Client: The target is the fungal multifunctional methyltransferase subunit TRM112: MRLITHNMLQCHAKGCDPSQSYPLELKEVQLESLDAEYSEDFIRRLIPKLDWNVLVHTAFALGVAELPKELPDVQDEAFLRKVHQVALETRVKEAQMVCNGCGHVYPIKDGVPNMLLQDNEV

The starting nanobody, numbered sequentially like the target, is: EVQLVESGGGVVQPGRSLRLSCAASGFDIFFYELHWVRQAPGKGLEWIGNIDMYGDTNYNPSLKSLVTISRDDSTNTLYLQMNSLRAEDTAIYYCARSSLPGTGGYFTYWGKGTLVTVSS

Modelled complex:
Amino acid sequence: MRLITHNMLQCHAKGCDPSQSYPLELKEVQLESLDAEYSEDFIRRLIPKLDWNVLVHTAFALGVAELPKELPDVQDEAFLRKVHQVALETRVKEAQMVCNGCGHVYPIKDGVPNMLLQDNEV
Amino acid sequence: EVQLVESGGGVVQPGRSLRLSCAASGFDIFFYELHWVRQAPGKGLEWIGNIDMYGDTNYNPSLKSLVTISRDDSTNTLYLQMNSLRAEDTAIYYCARSSLPGTGGYFTYWGKGTLVTVSS
Repeated sequence: MRLITHNMLQCHAKGCDPSQSYPLELKEVQLESLDAEYSEDFIRRLIPKLDWNVLVHTAFALGVAELPKELPDVQDEAFLRKVHQVALETRVKEAQMVCNGCGHVYPIKDGVPNMLLQDNEV
Repeated sequence: EVQLVESGGGVVQPGRSLRLSCAASGFDIFFYELHWVRQAPGKGLEWIGNIDMYGDTNYNPSLKSLVTISRDDSTNTLYLQMNSLRAEDTAIYYCARSSLPGTGGYFTYWGKGTLVTVSS
């Protein structure tokens, strides 16, 4: 699971408080790096679609990078390449994704998050 | 609510071209892998191809020369261009979304389909 994907995921368990369903907390994390083709145009289009605070917090918590807390007014190539590395080239291979709202756990195994719920959980 | 609505189907003569649309609502297609699938009368589902969030496409090898998939993120719409249509291309055409952003996965959300009939 890439960090771009984590930025978009929230808990969907029955009875979860929507105000506490995002972000999912990553625990027991194993990371790997990917090679992804860099596109400046794609990264510029991606940035306004991200929850920036969640990406910054997650990157720091995982020890991947220190991103600026606020989006810079000038987004030079070095900044855009750092966003590319963090969002697109950082993969969670193994983890537990935990909803802090309801405690439901979504496992990540071999880089694939299991977002499936049992019938009594939906 | 996640919805996918196909349109542009109808009766078309052999050898003609047709463009199908899939209007998405309840999610931003930017983050998702999107697919086209068809079902001919009395047959199983046939995967046509996909487009990922980078705009990269993959096609069923048997259809690769006949189809083009594109997306318009500004209108939240997926397209299927079909050329040189044949009688065997008569099917219900569906668009589908991957289960998760930025990943492959199950096709969790499907449209209702649009019927394409190729006949003289």

Consultant: All structures and outcomes here come from comparing computed predictions, not from measurements.

Client: Is the nanobody variant with M53→I and P101→H predicted to bind better?

Consultant: No, predicted worse. M53 rests against target I4 and F42, while P101 contacts target T5, M8 and L9 and hydrogen-bonds to T5 through its backbone. The variant cannot be placed reliably, and either replacement could be responsible.

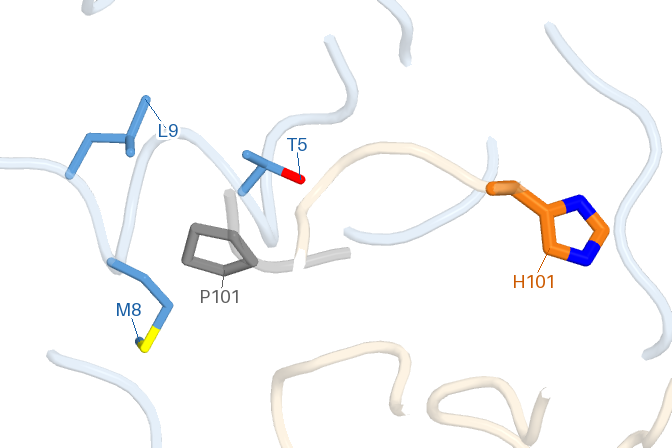
P101→H overlaid on the parent's pose, with the old side chain gray, the new orange, and target T5, M8 and L9 blue. The close-ups each come from a single predicted structure, whose polar contacts are dashed; the text follows the consensus of the predictions, so the two can differ.

Client: Is F31→Q an improvement or a regression?

Consultant: A large predicted regression. F31 lies against target M8, L46 and K49, and with glutamine no dependable complex emerges. A polar amide probably suits this greasy patch poorly.

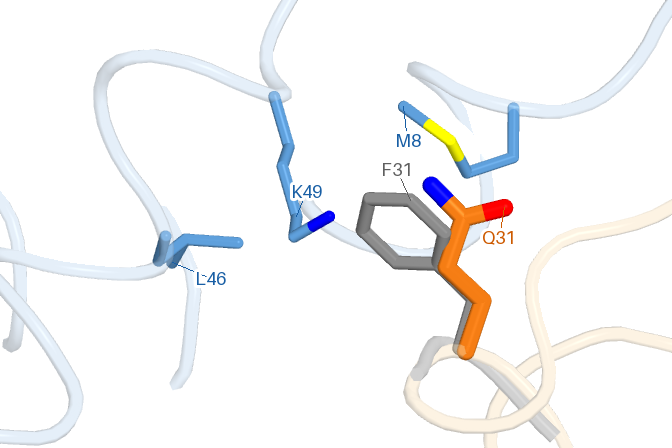
F31→Q overlaid on the parent's pose, beside target M8, L46 and K49.

Client: Estimate whether F30→I with L100→N improves, impairs or maintains binding.

Consultant: Likely impairs. F30 touches target F42, R45, L46 and K49, and L100 meets target P113 and M115. The variant's placement is uncertain; losing either the broad ring or leucine's nonpolar surface could matter.

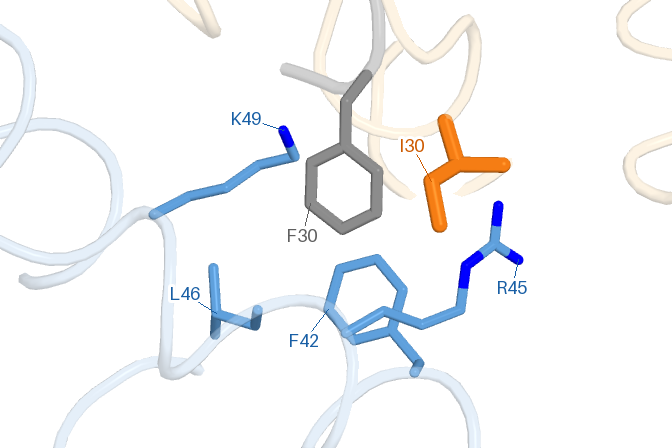
F30→I beside target F42, R45, L46 and K49.

Client: Does Y54→L with L100→D bind more or less avidly?

Consultant: Less avidly, by prediction. Y54 contacts target F42 and L88 and hydrogen-bonds to target R2, which leucine's side chain cannot do. Aspartate puts charge at a nonpolar contact. Either may hurt, but the new contacts are unclear.

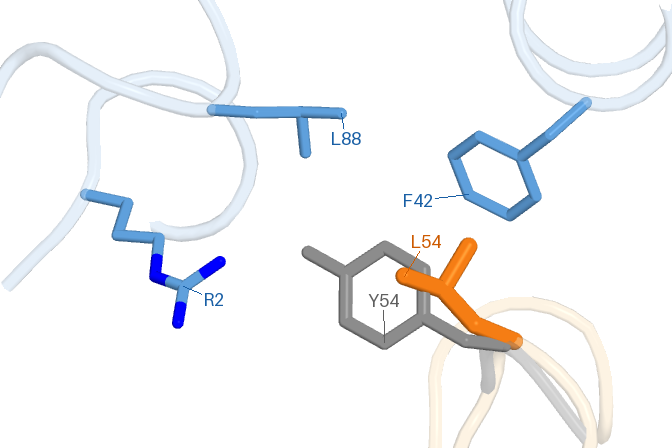
Y54→L overlaid on the parent's pose, beside target R2, F42 and L88.

Client: Is D28→E with G102→Q the better binder?

Consultant: No, predicted worse. D28 forms a salt bridge with target K49, and G102 grazes target T5. Glutamate keeps the charge, so its extra length or glutamine's bulk may be responsible, though no reliable structure shows which.

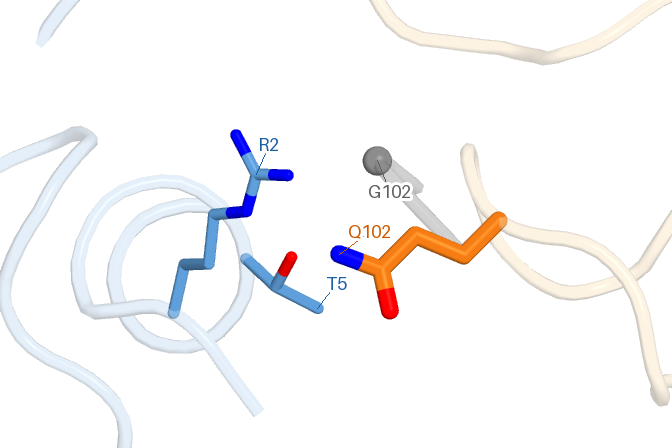
G102→Q overlaid on the parent's pose, beside target R2 and T5.

Client: Is T103→E an improvement or a regression?

Consultant: A large predicted improvement. T103 has no consistent contact, whereas glutamate hydrogen-bonds to the target's R2 backbone and to T5, also resting against T5. Neighbouring binder G102 gains a backbone hydrogen bond to target R2. The longer side chain apparently reaches donors that threonine cannot. This becomes the parent sequence.

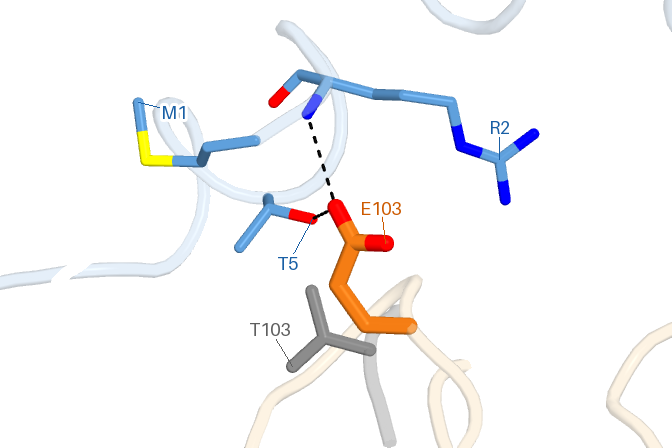
T103→E beside target M1, R2 and T5.

Client: What should Y54→G, P101→I and G104→P together do to binding?

Consultant: Likely impair it severely. Position 54 nearly loses target F42, and I101 keeps the backbone bond but packs against target M8 alone. Binder F31 also loses target L46, while position 104 makes no lasting contact either way. No single replacement can be blamed.

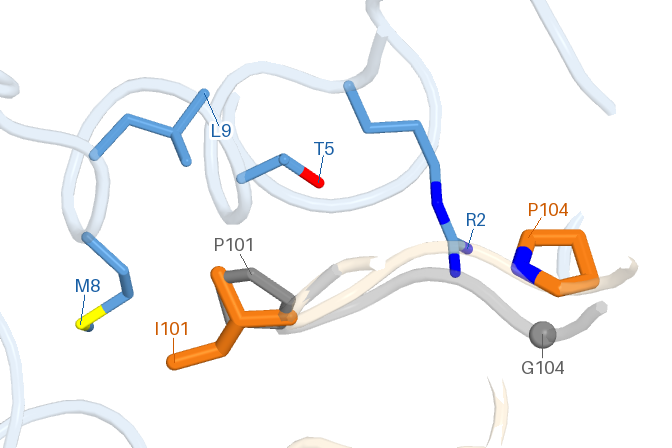
P101→I and G104→P with target R2, T5, M8 and L9.

Client: Does P101→I alone bind more or less avidly?

Consultant: Far less avidly, by prediction, and without a trustworthy placement. Proline's ring restricts the backbone, so it probably shapes CDR3 to fit target T5, M8 and L9 in a way that nonpolar bulk alone cannot.

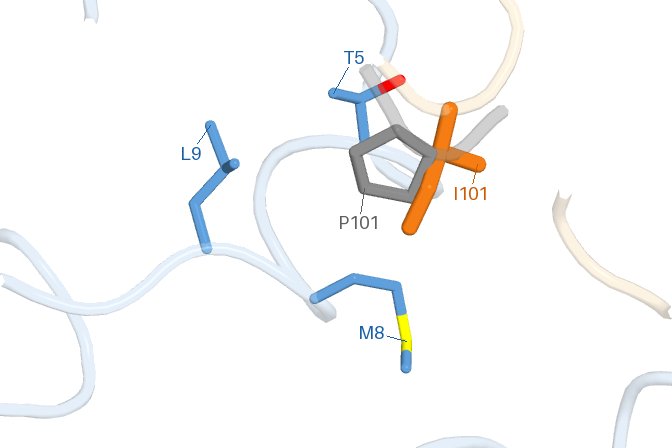
P101→I beside target T5, M8 and L9.

Client: Is the variant with D52→R, Y54→G and P101→I better?

Consultant: No, predicted far worse. D52 has no regular partner, Y54 touches target F42, and the variant's contacts are uncertain. Losing P101 could suffice to explain this.

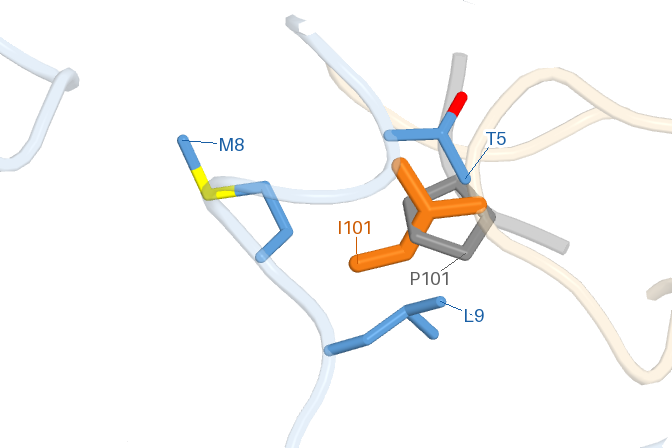
P101→I with target T5, M8 and L9.

Client: Is D52→R with P101→I an improvement or a regression?

Consultant: A large predicted regression. Neither residue at 52 engages the target. I101 keeps target T5 and M8 but loses L9, and although binder E103 gains target M1, the missing proline again seems decisive.

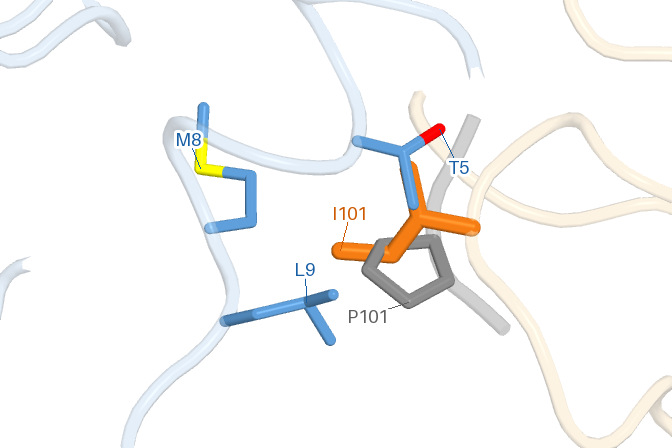
P101→I near target T5, M8 and L9.

Client: Estimate the effect of E33→D, Y54→G and T108→A.

Consultant: Likely maintains binding. Positions 33 and 108 have no stable contacts before or after. G54 only brushes target F42, binder M53 loses target I4, and P101 stops packing against target T5. The tyrosine therefore looks dispensable here. The parent sequence stays.

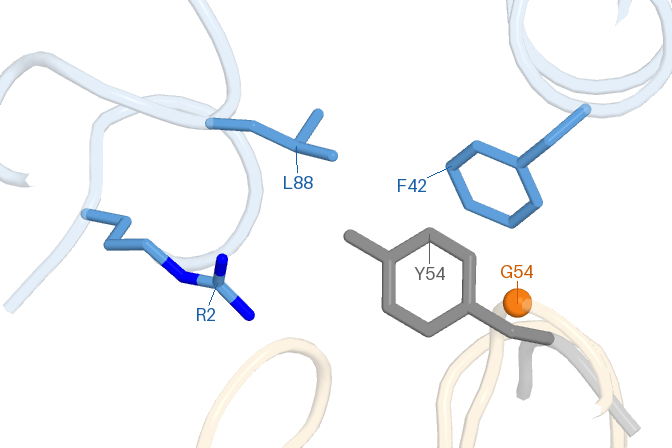
Y54→G with target R2, F42 and L88.

Client: With D28→N, Y54→I and L100→K, is binding more or less avid?

Consultant: Predicted far less avid, with no convincing arrangement. Asparagine removes the charge paired with target K49, isoleucine replaces the ring against target F42, and lysine brings charge beside target P113. Their effects cannot be separated.

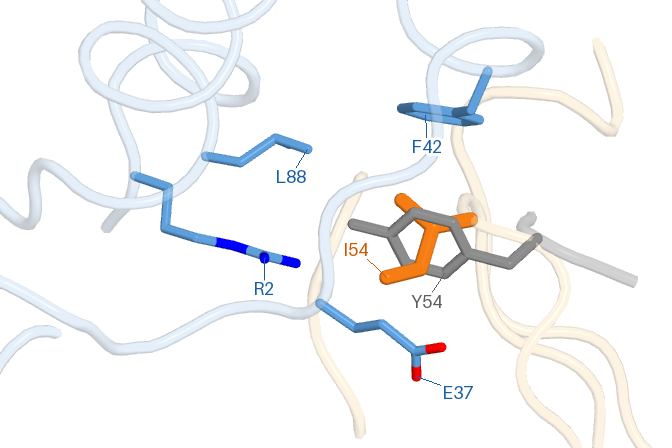
Y54→I with target R2, E37, F42 and L88.

Client: Is D52→R with F107→P the better binder?

Consultant: Yes, predicted better. Neither position steadily touches the target, before or after. Binder Y54 gains a hydrogen bond to the target's E37 backbone and contact with S39, while P101 loses its packing against target T5. The benefit may be indirect, perhaps through loop shape, and neither replacement earns sole credit. Both join the parent sequence.

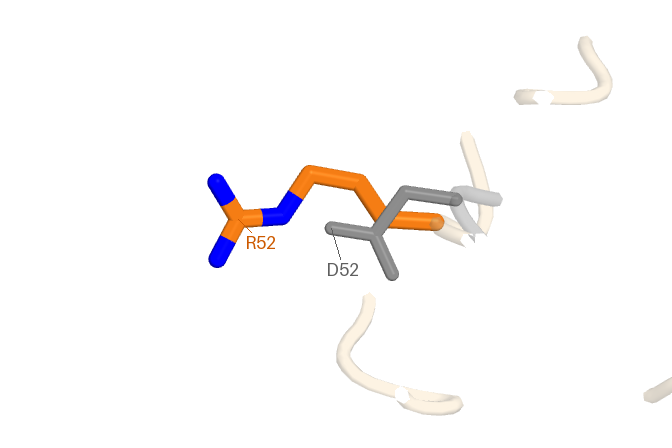
D52→R, with no target residue near enough to draw.

Client: Is D56→P with P101→I an improvement or a regression?

Consultant: A large predicted regression. Position 56 goes from no regular contact to skimming target E37. I101 loses target L9, and binder F31 loses target L46, consistent with the earlier cost of replacing P101.

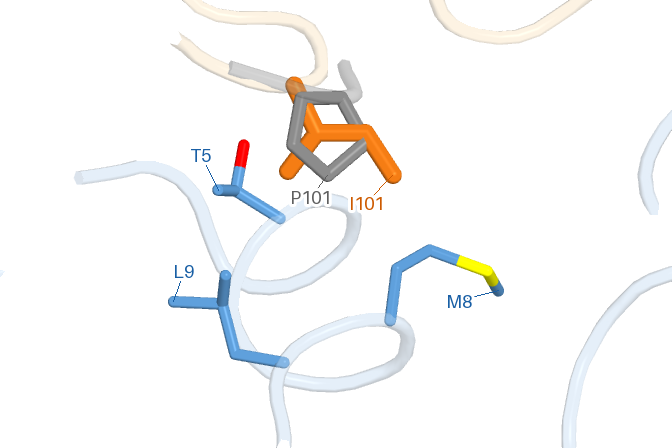
P101→I alongside target T5, M8 and L9.

Client: What should D28→Y with F31→I do to binding?

Consultant: Likely impair it greatly. Y28 touches target K49 without the salt bridge. I31 keeps target M8 and gains F42, but gives up I4, L46 and K49. Binder R71 also approaches the like-charged target R45. Any of these could outweigh P101's restored packing against target T5.

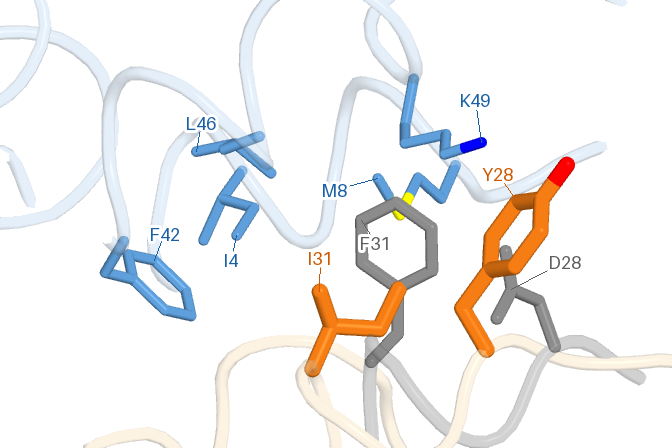
F31→I and D28→Y with target I4, M8, F42, L46 and K49.

Client: Do F30→L, F31→E and G102→Y make binding more or less avid?

Consultant: Far less avid, by prediction. Both rings facing target L46 and K49 disappear, and a bulky residue replaces the glycine bonded to target R2. The new geometry is unresolved, though charge at 31 plausibly suits that patch poorly.

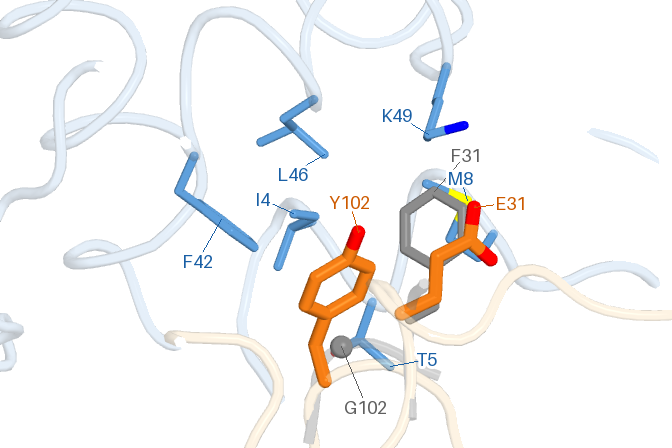
G102→Y and F31→E with target I4, T5, M8, F42, L46 and K49.

Client: Is the variant with E33→D, Y54→G and G104→P better?

Consultant: Yes, predicted better. G54 gives up tyrosine's contacts with target E37, S39 and L88 and scarcely reaches F42. Positions 33 and 104 still lack steady partners, so the contacts don't explain the gain. Proline might stiffen CDR3, but no variant isolates it. All three enter the parent sequence.

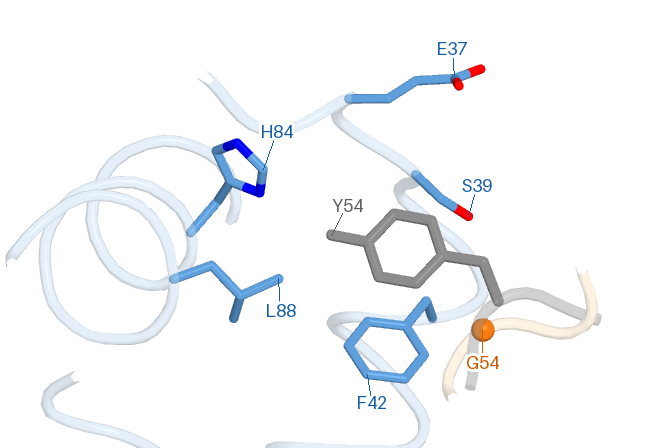
Y54→G with target E37, S39, F42, H84 and L88.

Client: Is F30→Y an improvement or a regression?

Consultant: A predicted regression. Tyrosine keeps the contacts with target F42, R45, L46 and K49 and adds hydrogen bonds to the F42 and L46 backbones. That leaves the loss unexplained, although burying a hydroxyl may cost more than those bonds repay.

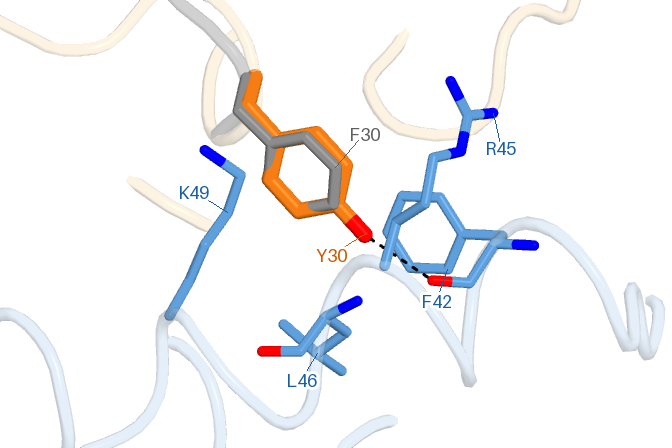
F30→Y beside target F42, R45, L46 and K49.

Client: Which design is best overall?

Consultant: The one carrying E33→D, D52→R, Y54→G, T103→E, G104→P and F107→P, confidently modelled and predicted to bind far better than the start: EVQLVESGGGVVQPGRSLRLSCAASGFDIFFYDLHWVRQAPGKGLEWIGNIRMGGDTNYNPSLKSLVTISRDDSTNTLYLQMNSLRAEDTAIYYCARSSLPGEPGYPTYWGKGTLVTVSS

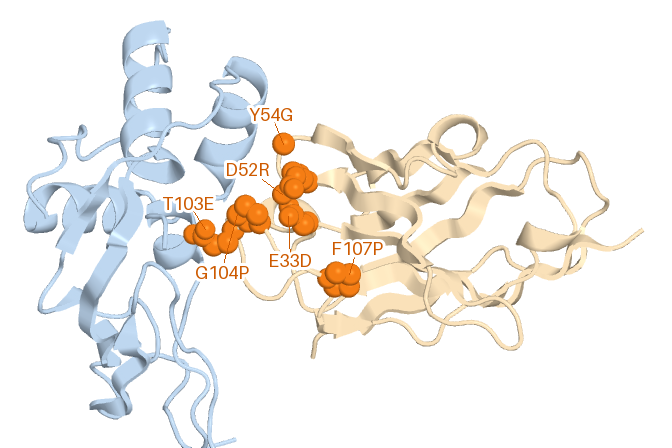
The final complex, with the target pale blue, the binder pale orange and changed side chains as orange spheres.

Client: What does this target want from a binder?

Consultant: The predictions favor phenylalanines at binder positions 30 and 31, covering the target's helical patch of I4, M8, F42, R45, L46 and K49. They also favor proline at 101 against target M8 and L9, and glutamate at 103 bonding to target R2 and T5.

The best design keeps acidic D28 and D73 opposite target K49 and R45, M53 against target I4 and F42, L100 against target P113, and small G102 beside target R2, though none is tested alone. Position 54 can do without a side chain in some combinations.

The predictions argue against isoleucine at 101, glutamine at 31 and even an added hydroxyl at 30. Polar or charged residues at 100 also look unfavorable, but that evidence comes only from combined replacements.